Designing a minibinder against an immunity repressor

We start with a helical minibinder of 85 residues, whose second, third and fourth helices lie against its target, an immunity repressor. Every structure and binding effect here is computed rather than measured.

Target sequence: MITDNGNEGSAMALRKVRVSARVIGHLEGSDAWQSGQRVVESGYERQSTVDMTEAIKAARRRKDGSVTVELDDEQRDALYSMADVMAIGAADNVTAPGDPYGDNDAVSDLNAARALMRQLKRLETS

Starting binder: MLEDIYEEFIDALDAAVPDEDEREAVKREARALYEAFEEKAEGIDPDDKRARRKLRRKFFVENLALLAFAPPPLYRLMRRKYRSL

Here is the predicted structure of the unmutated complex.
């Protein structure tokens, strides 16, 4: 028996996304964070980035520092872009094995960003 | 020490963003970002090449972060330029 679940379930479906503490820390440490919001407020698309950002900031932190937020397709795409930026920066800071000045946070950042990207891809295909 | 990265970003915006209002808004934020990072650069020992490289890389990545708020075609264009070093 099909129930009446068709309201807003179309392209606007909210899906739960878990965002790790390390990704949140990256977003909070980004100097572009405030600047990007002003660009969107001047009317040039990606209100979804503002909404996604506000949802993460308002969400209750778990004991491990992660949050779960409900995001629509556009908001998930915005988060994917931010995770991609994080992964690019982290990958460039990963040093060769055995480098005594290696940046261990870069490996953790890369892993966290890529894990989020994989999660978002699974939601896109499910 | 960051001027070359900043100028490349501005040139890419001029080439890629047709809407004047969006282009100038992003440029304004890019300028603010550049000035903030040049202040950070003043705190770095000129002889510490690792710290200087790290700051330059972070600045480049932060410019890309501005584009996460822009339409996807612009993000994809700028991301390609980053990888073409």
């Amino acid at each position: 028996m099909i129930t009446d679940n068709g309201n807003e379930g179309s392209a606007m479906a909210l899906r739960k996304v878990r965002v790790s503490a390390r990704v949140i820390g990256h977003l909070e440490g980004s100097d572009a964070w405030q600047s990007g919001q002003r660009v969107v407020e001047s009317g040039y698309e990606r209100q979804s980035t503002v909404d996604m950002t506000e949802a993460i900031k308002a969400a209750r932190r778990r004991k491990d520092g992660s949050v779960t937020v409900e995001l629509d397709d556009e908001q998930r795409d915005a988060l994917y872009s931010m995770a991609d930026v994080m992964a690019i920066g982290a990958a460039d800071n990963v040093t060769a094995p055995g480098d005594p000045y290696g940046d261990n946070d870069a490996v953790s950042d890369l892993n966290a960003a890529r894990a989020l990207m994989r999660q978002l891809k699974r939601l896109e295909t499910s | 020490m960051l001027e070359d990265i900043y100028e490349e970003f501005i040139d890419a915006l001029d080439a890629a963003v047709p809407d004047e209002d969006e282009r100038e808004a992003v440029k304004r934020e890019a300028r603010a970002l550049y000035e903030a990072f040049e202040e950070k650069a003043e705190g770095i020992d000129p002889d510490d090449k690792r710290a200087r490289r790290k700051l330059r890389r972070k600045f480049f990545v932060e410019n890309l972060a501005l584009l996460a708020f822009a339409p996807p075609p612009l993000y994809r264009l700028m991301r390609r330029k980053y990888r073409s070093l």

From the binder's second helix, Glu29 forms a salt bridge with target Arg38. From the third, Arg57 pairs with target Asp92, while Val61 and Leu64 rest on target Val85. Phe69, in the following loop, lies against target Gly36, Val40 and Thr49. The fourth helix brings Tyr75 and Arg79 to target Asp84, and Tyr82 to target Ile88 and Asp92.

Each design substitutes binder residues in the parent sequence, meaning the best so far, and is judged against it.

Does Arg57→Gln leave predicted binding intact?

Result: Yes, essentially untouched. Glutamine gives up the salt bridge to target Asp92 but still lies against that residue and hydrogen bonds to its backbone. Binder Tyr82 loses its contacts with target Ile88 and Asp92. A neutral polar group seems adequate at 57 here, but the parent sequence stays.

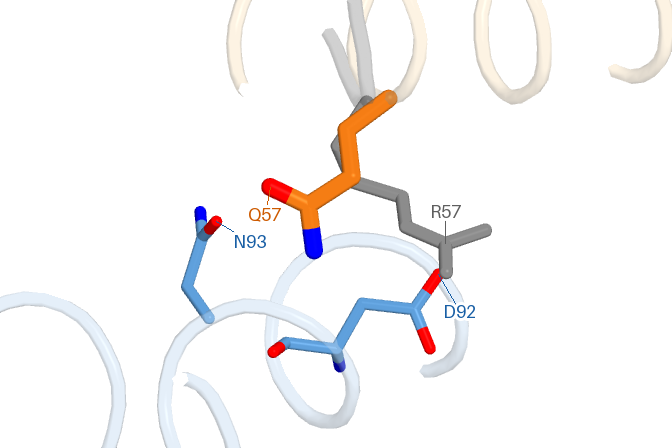
Arg57→Gln beside target Asp92 and Asn93, with the old side chain gray, the new one orange and target residues blue. These views use one predicted model apiece and draw its polar contacts as dashes; a bond that most other predictions lack is treated as absent in the text.

Is Ala70→Ser with Arg79→Phe harmful or helpful?

Result: Harmful, the prediction suggests, and no reliable pose emerges. Binder Ala70 only grazes target Arg46, whereas Arg79 lies across target Ile88 and pairs with Asp84. Phenylalanine cannot supply that charge, a plausible cause, though the substitutions are not separated.

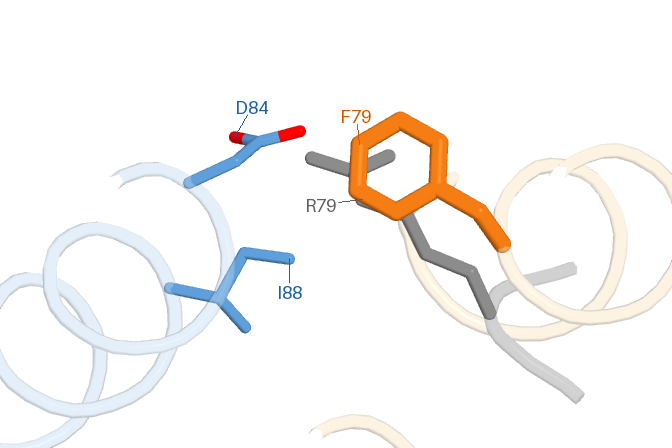
Arg79→Phe with target Asp84 and Ile88.

What is the verdict on Phe37→Trp with Ala70→Val: tighter, looser or the same?

Result: The same, as modelled. Either ring at 37 just brushes target Asp31, and valine at 70 skims target Tyr44 and Arg46. Binder Phe69 gains contact with target Met82, but extra bulk at these margins brings no net benefit. We keep the parent sequence.

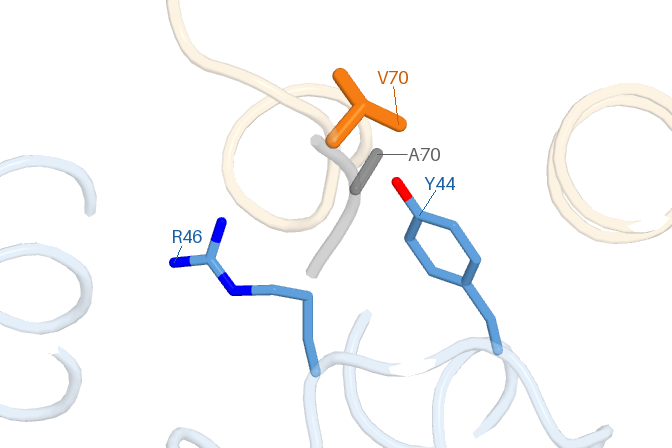
Ala70→Val near target Tyr44 and Arg46.

Is the variant with Phe37→Ala and Arg79→Ile predicted to be the better binder?

Result: No, it is predicted worse, and cannot be placed with confidence. Isoleucine, like phenylalanine, has no charge to offer target Asp84. But removing Phe37, which hardly reaches the target, could also weaken the binder's own packing.

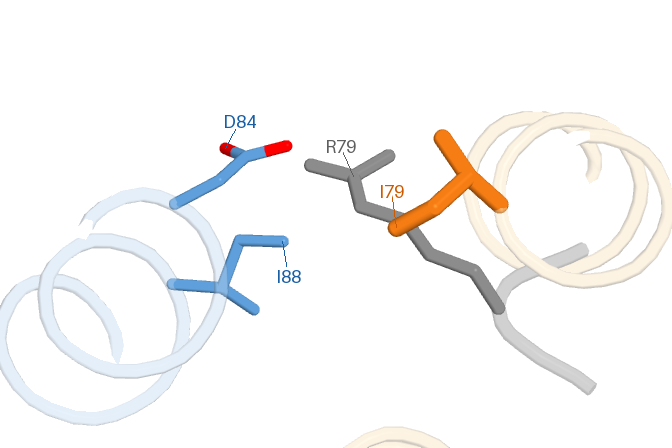
Arg79→Ile with target Asp84 and Ile88.

Put plainly, does Arg50→Leu help or harm binding?

Result: Neither, really, by prediction. Arginine only brushes target Thr95, and leucine finds no lasting partner. Binder Phe69 gains target Met82, while Glu29, Leu66 and Ala68 lose contacts with target Val39, Ser35 and Thr49, respectively. The parent sequence stands.

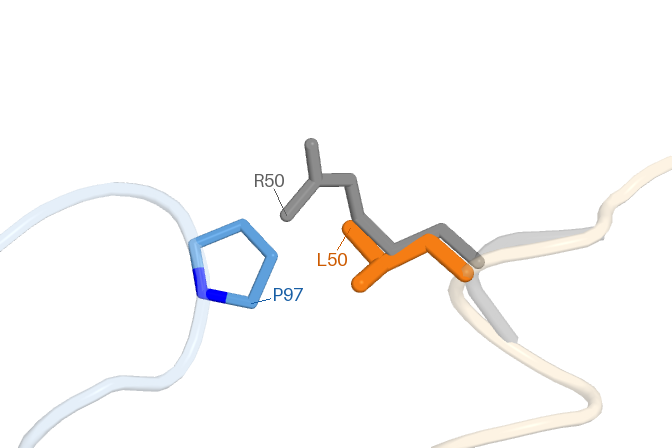
Arg50→Leu near target Pro97, with the old binder laid onto the new pose.

Should we expect Leu33→Phe with Leu66→Glu to leave binding intact, or change it?

Result: Expect a change for the worse, with no dependable pose. Binder Leu66 rests on target Ser35, and glutamate would bring a charge that is costly to bury, not far from target Asp31. Leu33 scarcely meets Asp31, but a ring there may crowd its surroundings. Either could be responsible.

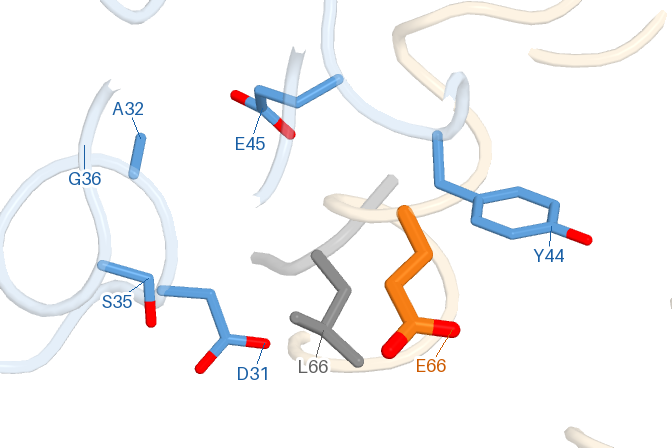
Leu66→Glu with target residues including Asp31, Ala32 and Ser35.

Does Leu33→Tyr alone leave predicted binding intact?

Result: No, it impairs it, and the pose becomes uncertain. Leucine's faint contact with target Asp31 hardly explains this. Since both designs with a ring at 33 fare worse, we may infer that space there is limited.

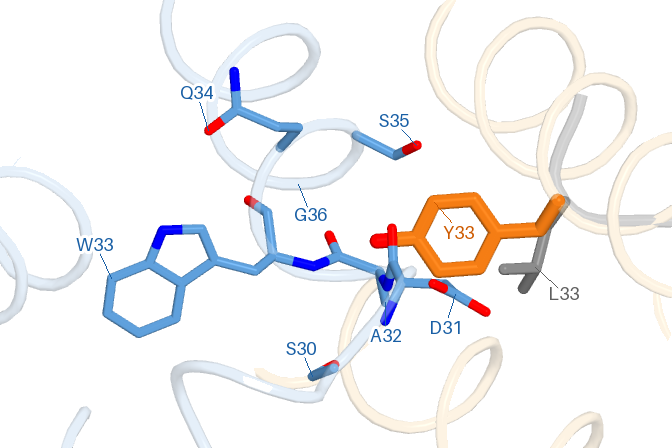
Leu33→Tyr laid onto the earlier pose, near target residues Ser30 through Gly36.

Is Arg57→Ile with Tyr75→Glu harmful or helpful?

Result: Harmful, apparently, with no convincing complex predicted. Isoleucine cannot pair with target Asp92 as arginine does. Binder Tyr75 covers target Val85 and hydrogen bonds to Asp84, so glutamate would remove the ring and set acid against acid. We cannot divide the blame.

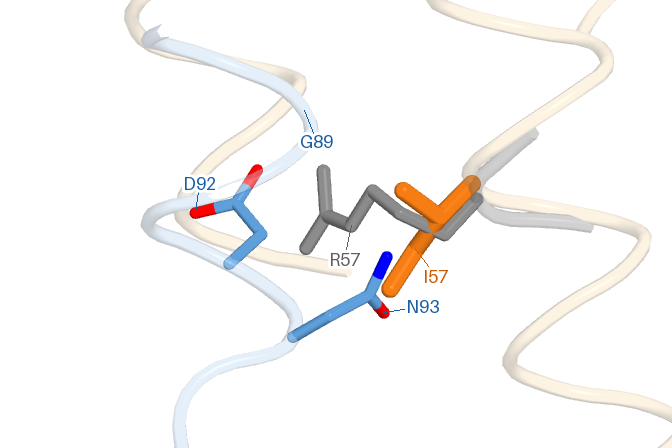
Arg57→Ile laid onto the earlier pose, with target Gly89, Asp92 and Asn93.

What about Leu85→Val: tighter, looser or the same?

Result: Tighter, in the model. Neither side chain at the binder's last position keeps contact with the target. Elsewhere, binder Phe69 gains a backbone hydrogen bond to target Arg46, while Ala68 loses its bond to target Thr49 and Pro72 leaves target Arg46. These shifts do not clearly explain the gain. Val85 joins the parent sequence.

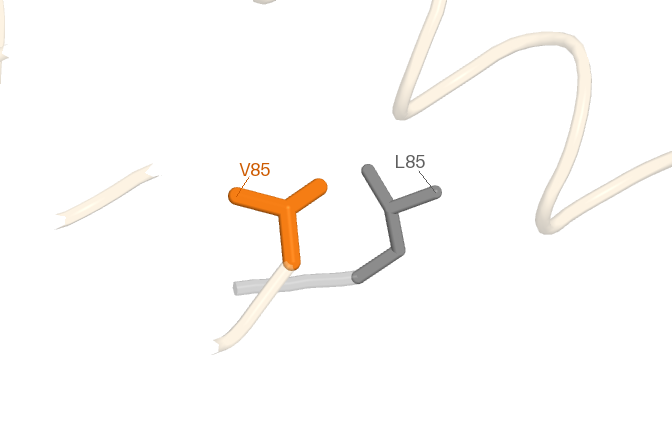
Leu85→Val, with no target residue close enough to be drawn.

Is the variant with Ala70→Thr and Tyr82→Trp predicted to be the better binder?

Result: Yes, predicted better. Tryptophan trades tyrosine's hydrogen bond to target Asp92 for contact across both Ile88 and Asp92, which may suit its broader ring. Thr70 grazes target Arg46, the backbone bonds from binder positions 69 and 70 to target Tyr44 disappear, and binder Lys54 gains a hydrogen bond to target Asn93. Both substitutions carry forward and share the credit.

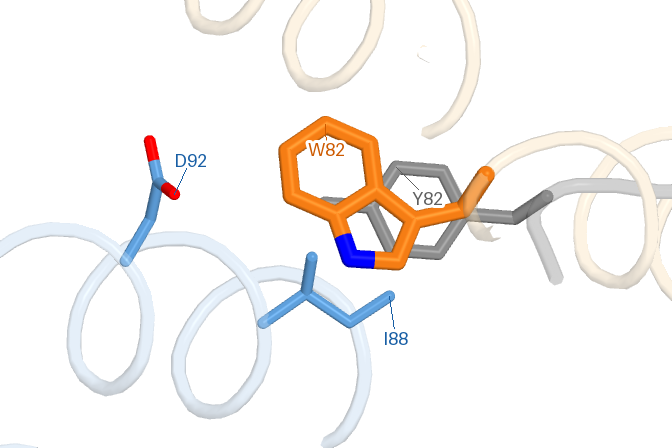
Tyr82→Trp with target Ile88 and Asp92.

Does Glu29→Ser with Leu64→Asn help or harm binding?

Result: It harms predicted binding greatly, leaving no trustworthy pose. Serine is too short and lacks the charge to replace Glu29's salt bridge to target Arg38. Asparagine puts a polar group where leucine borders the hydrophobic target residues Val85 and Ile88. Both could contribute.

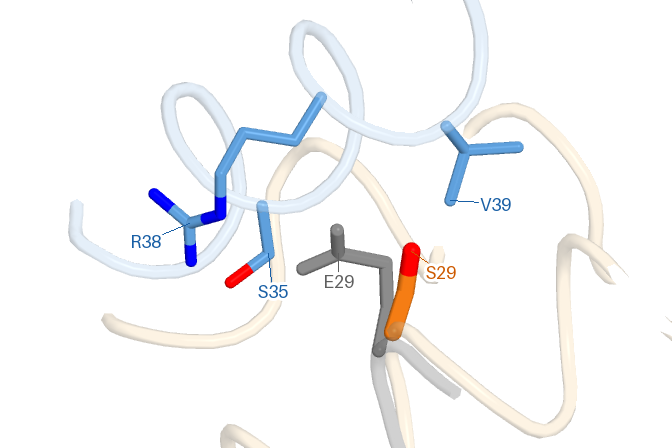
Glu29→Ser laid onto the earlier pose, with target Ser35, Arg38 and Val39.

Should we expect Arg57→Met to leave binding intact, or change it?

Result: Expect a large change for the worse. Methionine still touches target Asp92, but the salt bridge is gone and binder Trp82 loses contact with that aspartate. Binder Arg53 pairs with it instead, evidently without compensating. Glutamine was tolerated in an earlier parent sequence, so the need may be for a hydrogen bond donor more than for charge itself.

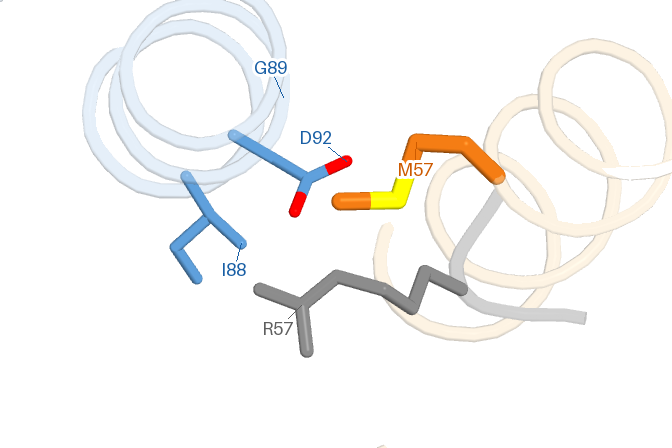
Arg57→Met with target Ile88, Gly89 and Asp92.

Does Glu22→Arg with Arg28→Ile leave predicted binding intact?

Result: No, it impairs it. Arginine at 22 rests on target Tyr44 just as glutamate does, and Ile28 loses only a glancing contact with target Ser42. Binder Arg76 even gains a salt bridge to target Asp77. The contacts leave this decline unexplained.

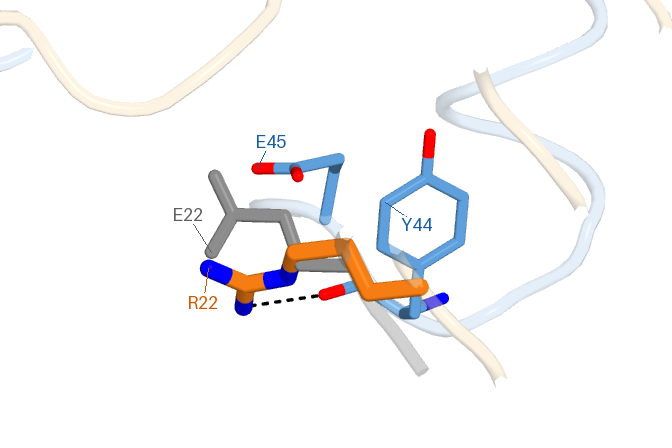
Glu22→Arg beside target Tyr44 and Glu45.

Is Leu64→Arg with Tyr75→Leu harmful or helpful?

Result: Very harmful, by prediction, and the binder finds no assured placement. Tyr75 spreads over target Ser81, Asp84 and Val85, and leucine cannot reproduce its hydrogen bond to Asp84. Arginine at 64 would meanwhile bring charge beside target Val85 and Ile88. Either may spoil this patch.

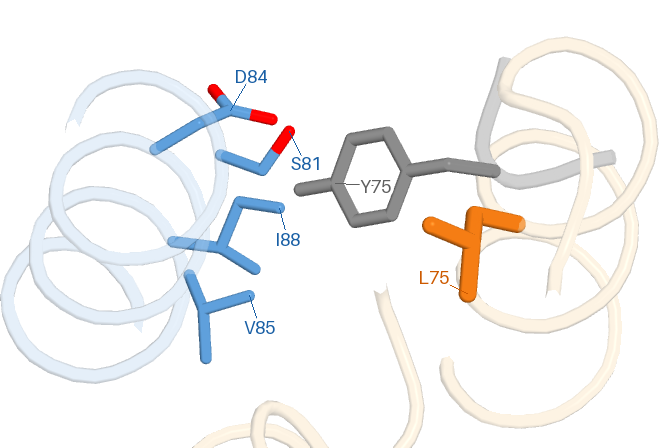
Tyr75→Leu laid onto the earlier pose, with target Ser81, Asp84, Val85 and Ile88.

And the verdict on Asp21→Ser with Leu64→Met: tighter, looser or the same?

Result: Looser, as computed. Serine drops a faint contact with target Tyr44, while methionine skims target Val85 and Ile88 much as leucine does. Binder Lys54 loses its bond to target Asn93, and binder Ala68 leaves target Ser81. Those losses may matter, but cannot be traced to either substitution.

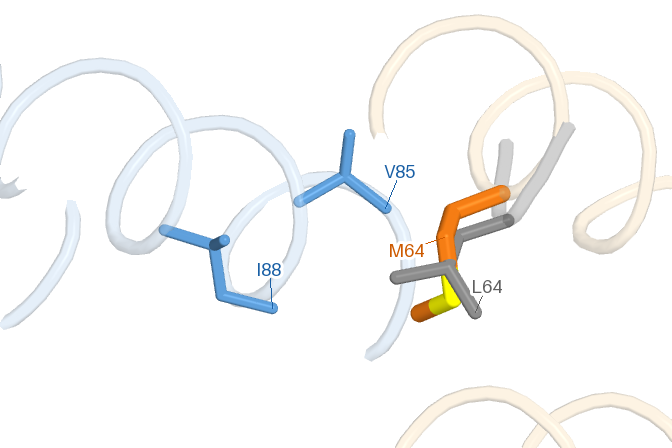
Leu64→Met near target Val85 and Ile88.

Is the variant with Ala65→Val and Arg79→His predicted to be the better binder?

Result: No, predicted far worse, without a credible pose. Binder Ala65 sits against target Ala32, where a branched side chain may not fit. Histidine is shorter than arginine and mostly neutral, so it probably cannot preserve the salt bridge to target Asp84.

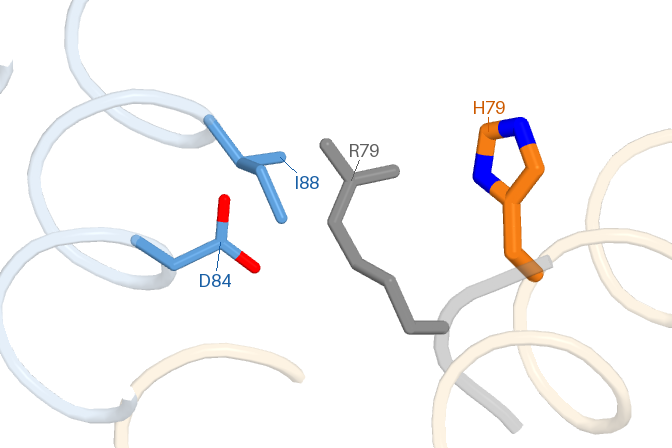
Arg79→His laid onto the earlier pose, with target Asp84 and Ile88.

Plainly, does Glu62→Asp with Arg79→Tyr help or harm binding?

Result: It harms predicted binding severely, and the pose is unresolved. Binder Glu62 hydrogen bonds to the backbone of target Ala32 but sits near the like charge of Asp31, and aspartate shortens that reach. Tyrosine forfeits the charge pairing with target Asp84. Every design replacing Arg79 has fared worse, though always with another substitution alongside.

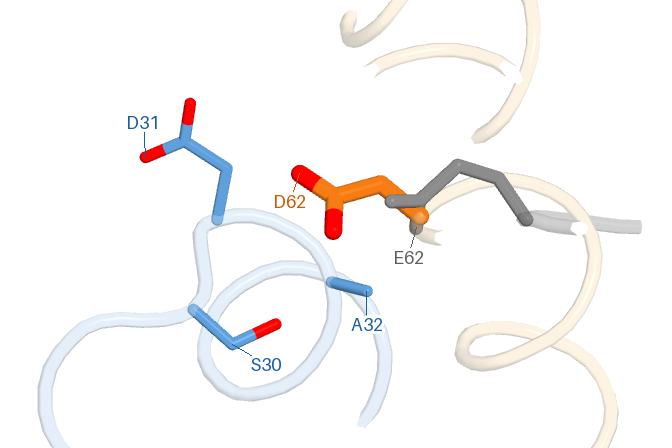
Glu62→Asp near target Ser30, Asp31 and Ala32.

Should we expect Val26→Ile with Glu62→Asp to leave binding intact, or change it?

Result: Expect a change for the better. Isoleucine settles against target Val39, which valine only grazes. Asp62 withdraws from the target, giving up the bond to Ala32 but perhaps easing repulsion from Asp31. Binder Val61 gains contact with target Gly89. We keep both substitutions without knowing which helps. Since Asp62 is acceptable here, Arg79→Tyr looks the likelier cause of the previous decline.

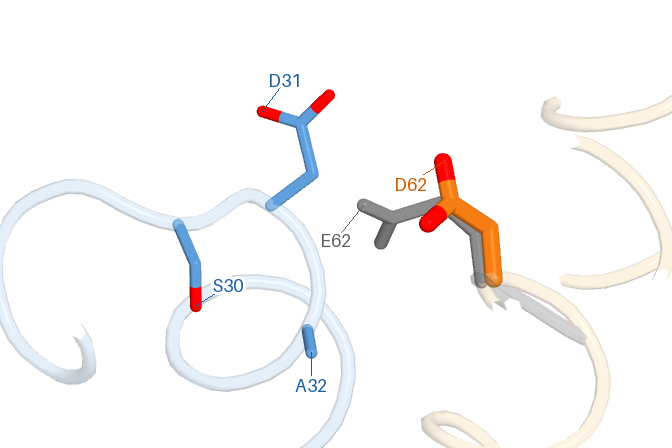
Glu62→Asp with target Ser30, Asp31 and Ala32.

The best design overall carries Val26→Ile, Glu62→Asp, Ala70→Thr, Tyr82→Trp and Leu85→Val. It is predicted to bind far better than the start, with a confidently modelled interface.

Final binder: MLEDIYEEFIDALDAAVPDEDEREAIKREARALYEAFEEKAEGIDPDDKRARRKLRRKFFVDNLALLAFTPPPLYRLMRRKWRSV

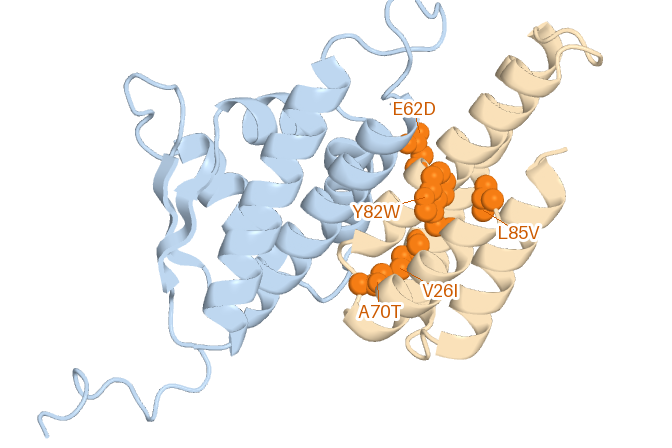
The final complex, with the target pale blue, the binder pale orange and side chains differing from the start as orange spheres.

So what does this target want? The predictions favor hydrophobic contact along its Val85 and Ile88, with polar partners for the neighboring acids. That means binder Tyr75 and Arg79 at target Asp84, arginine or possibly another donor at 57 for target Asp92, and a broad ring at 82 over target Ile88. Binder Val61 and Leu64 keep this patch nonpolar.

On the other side, the favored design has Glu29 pairing with target Arg38, Ile26 on target Val39, small Ala65 against target Ala32, and Phe69 on target Gly36 and Thr49. It also brings binder Asp48, Arg50, Ala51 and Lys54 to target Tyr101, with Arg50 pairing with target Asp99.

The predictions argue most directly against methionine at 57 and tyrosine at 33. Paired substitutions also caution against replacing Arg79, Tyr75 or Glu29, putting polar or charged groups at 64 or 66, and perhaps extending an acid toward target Asp31.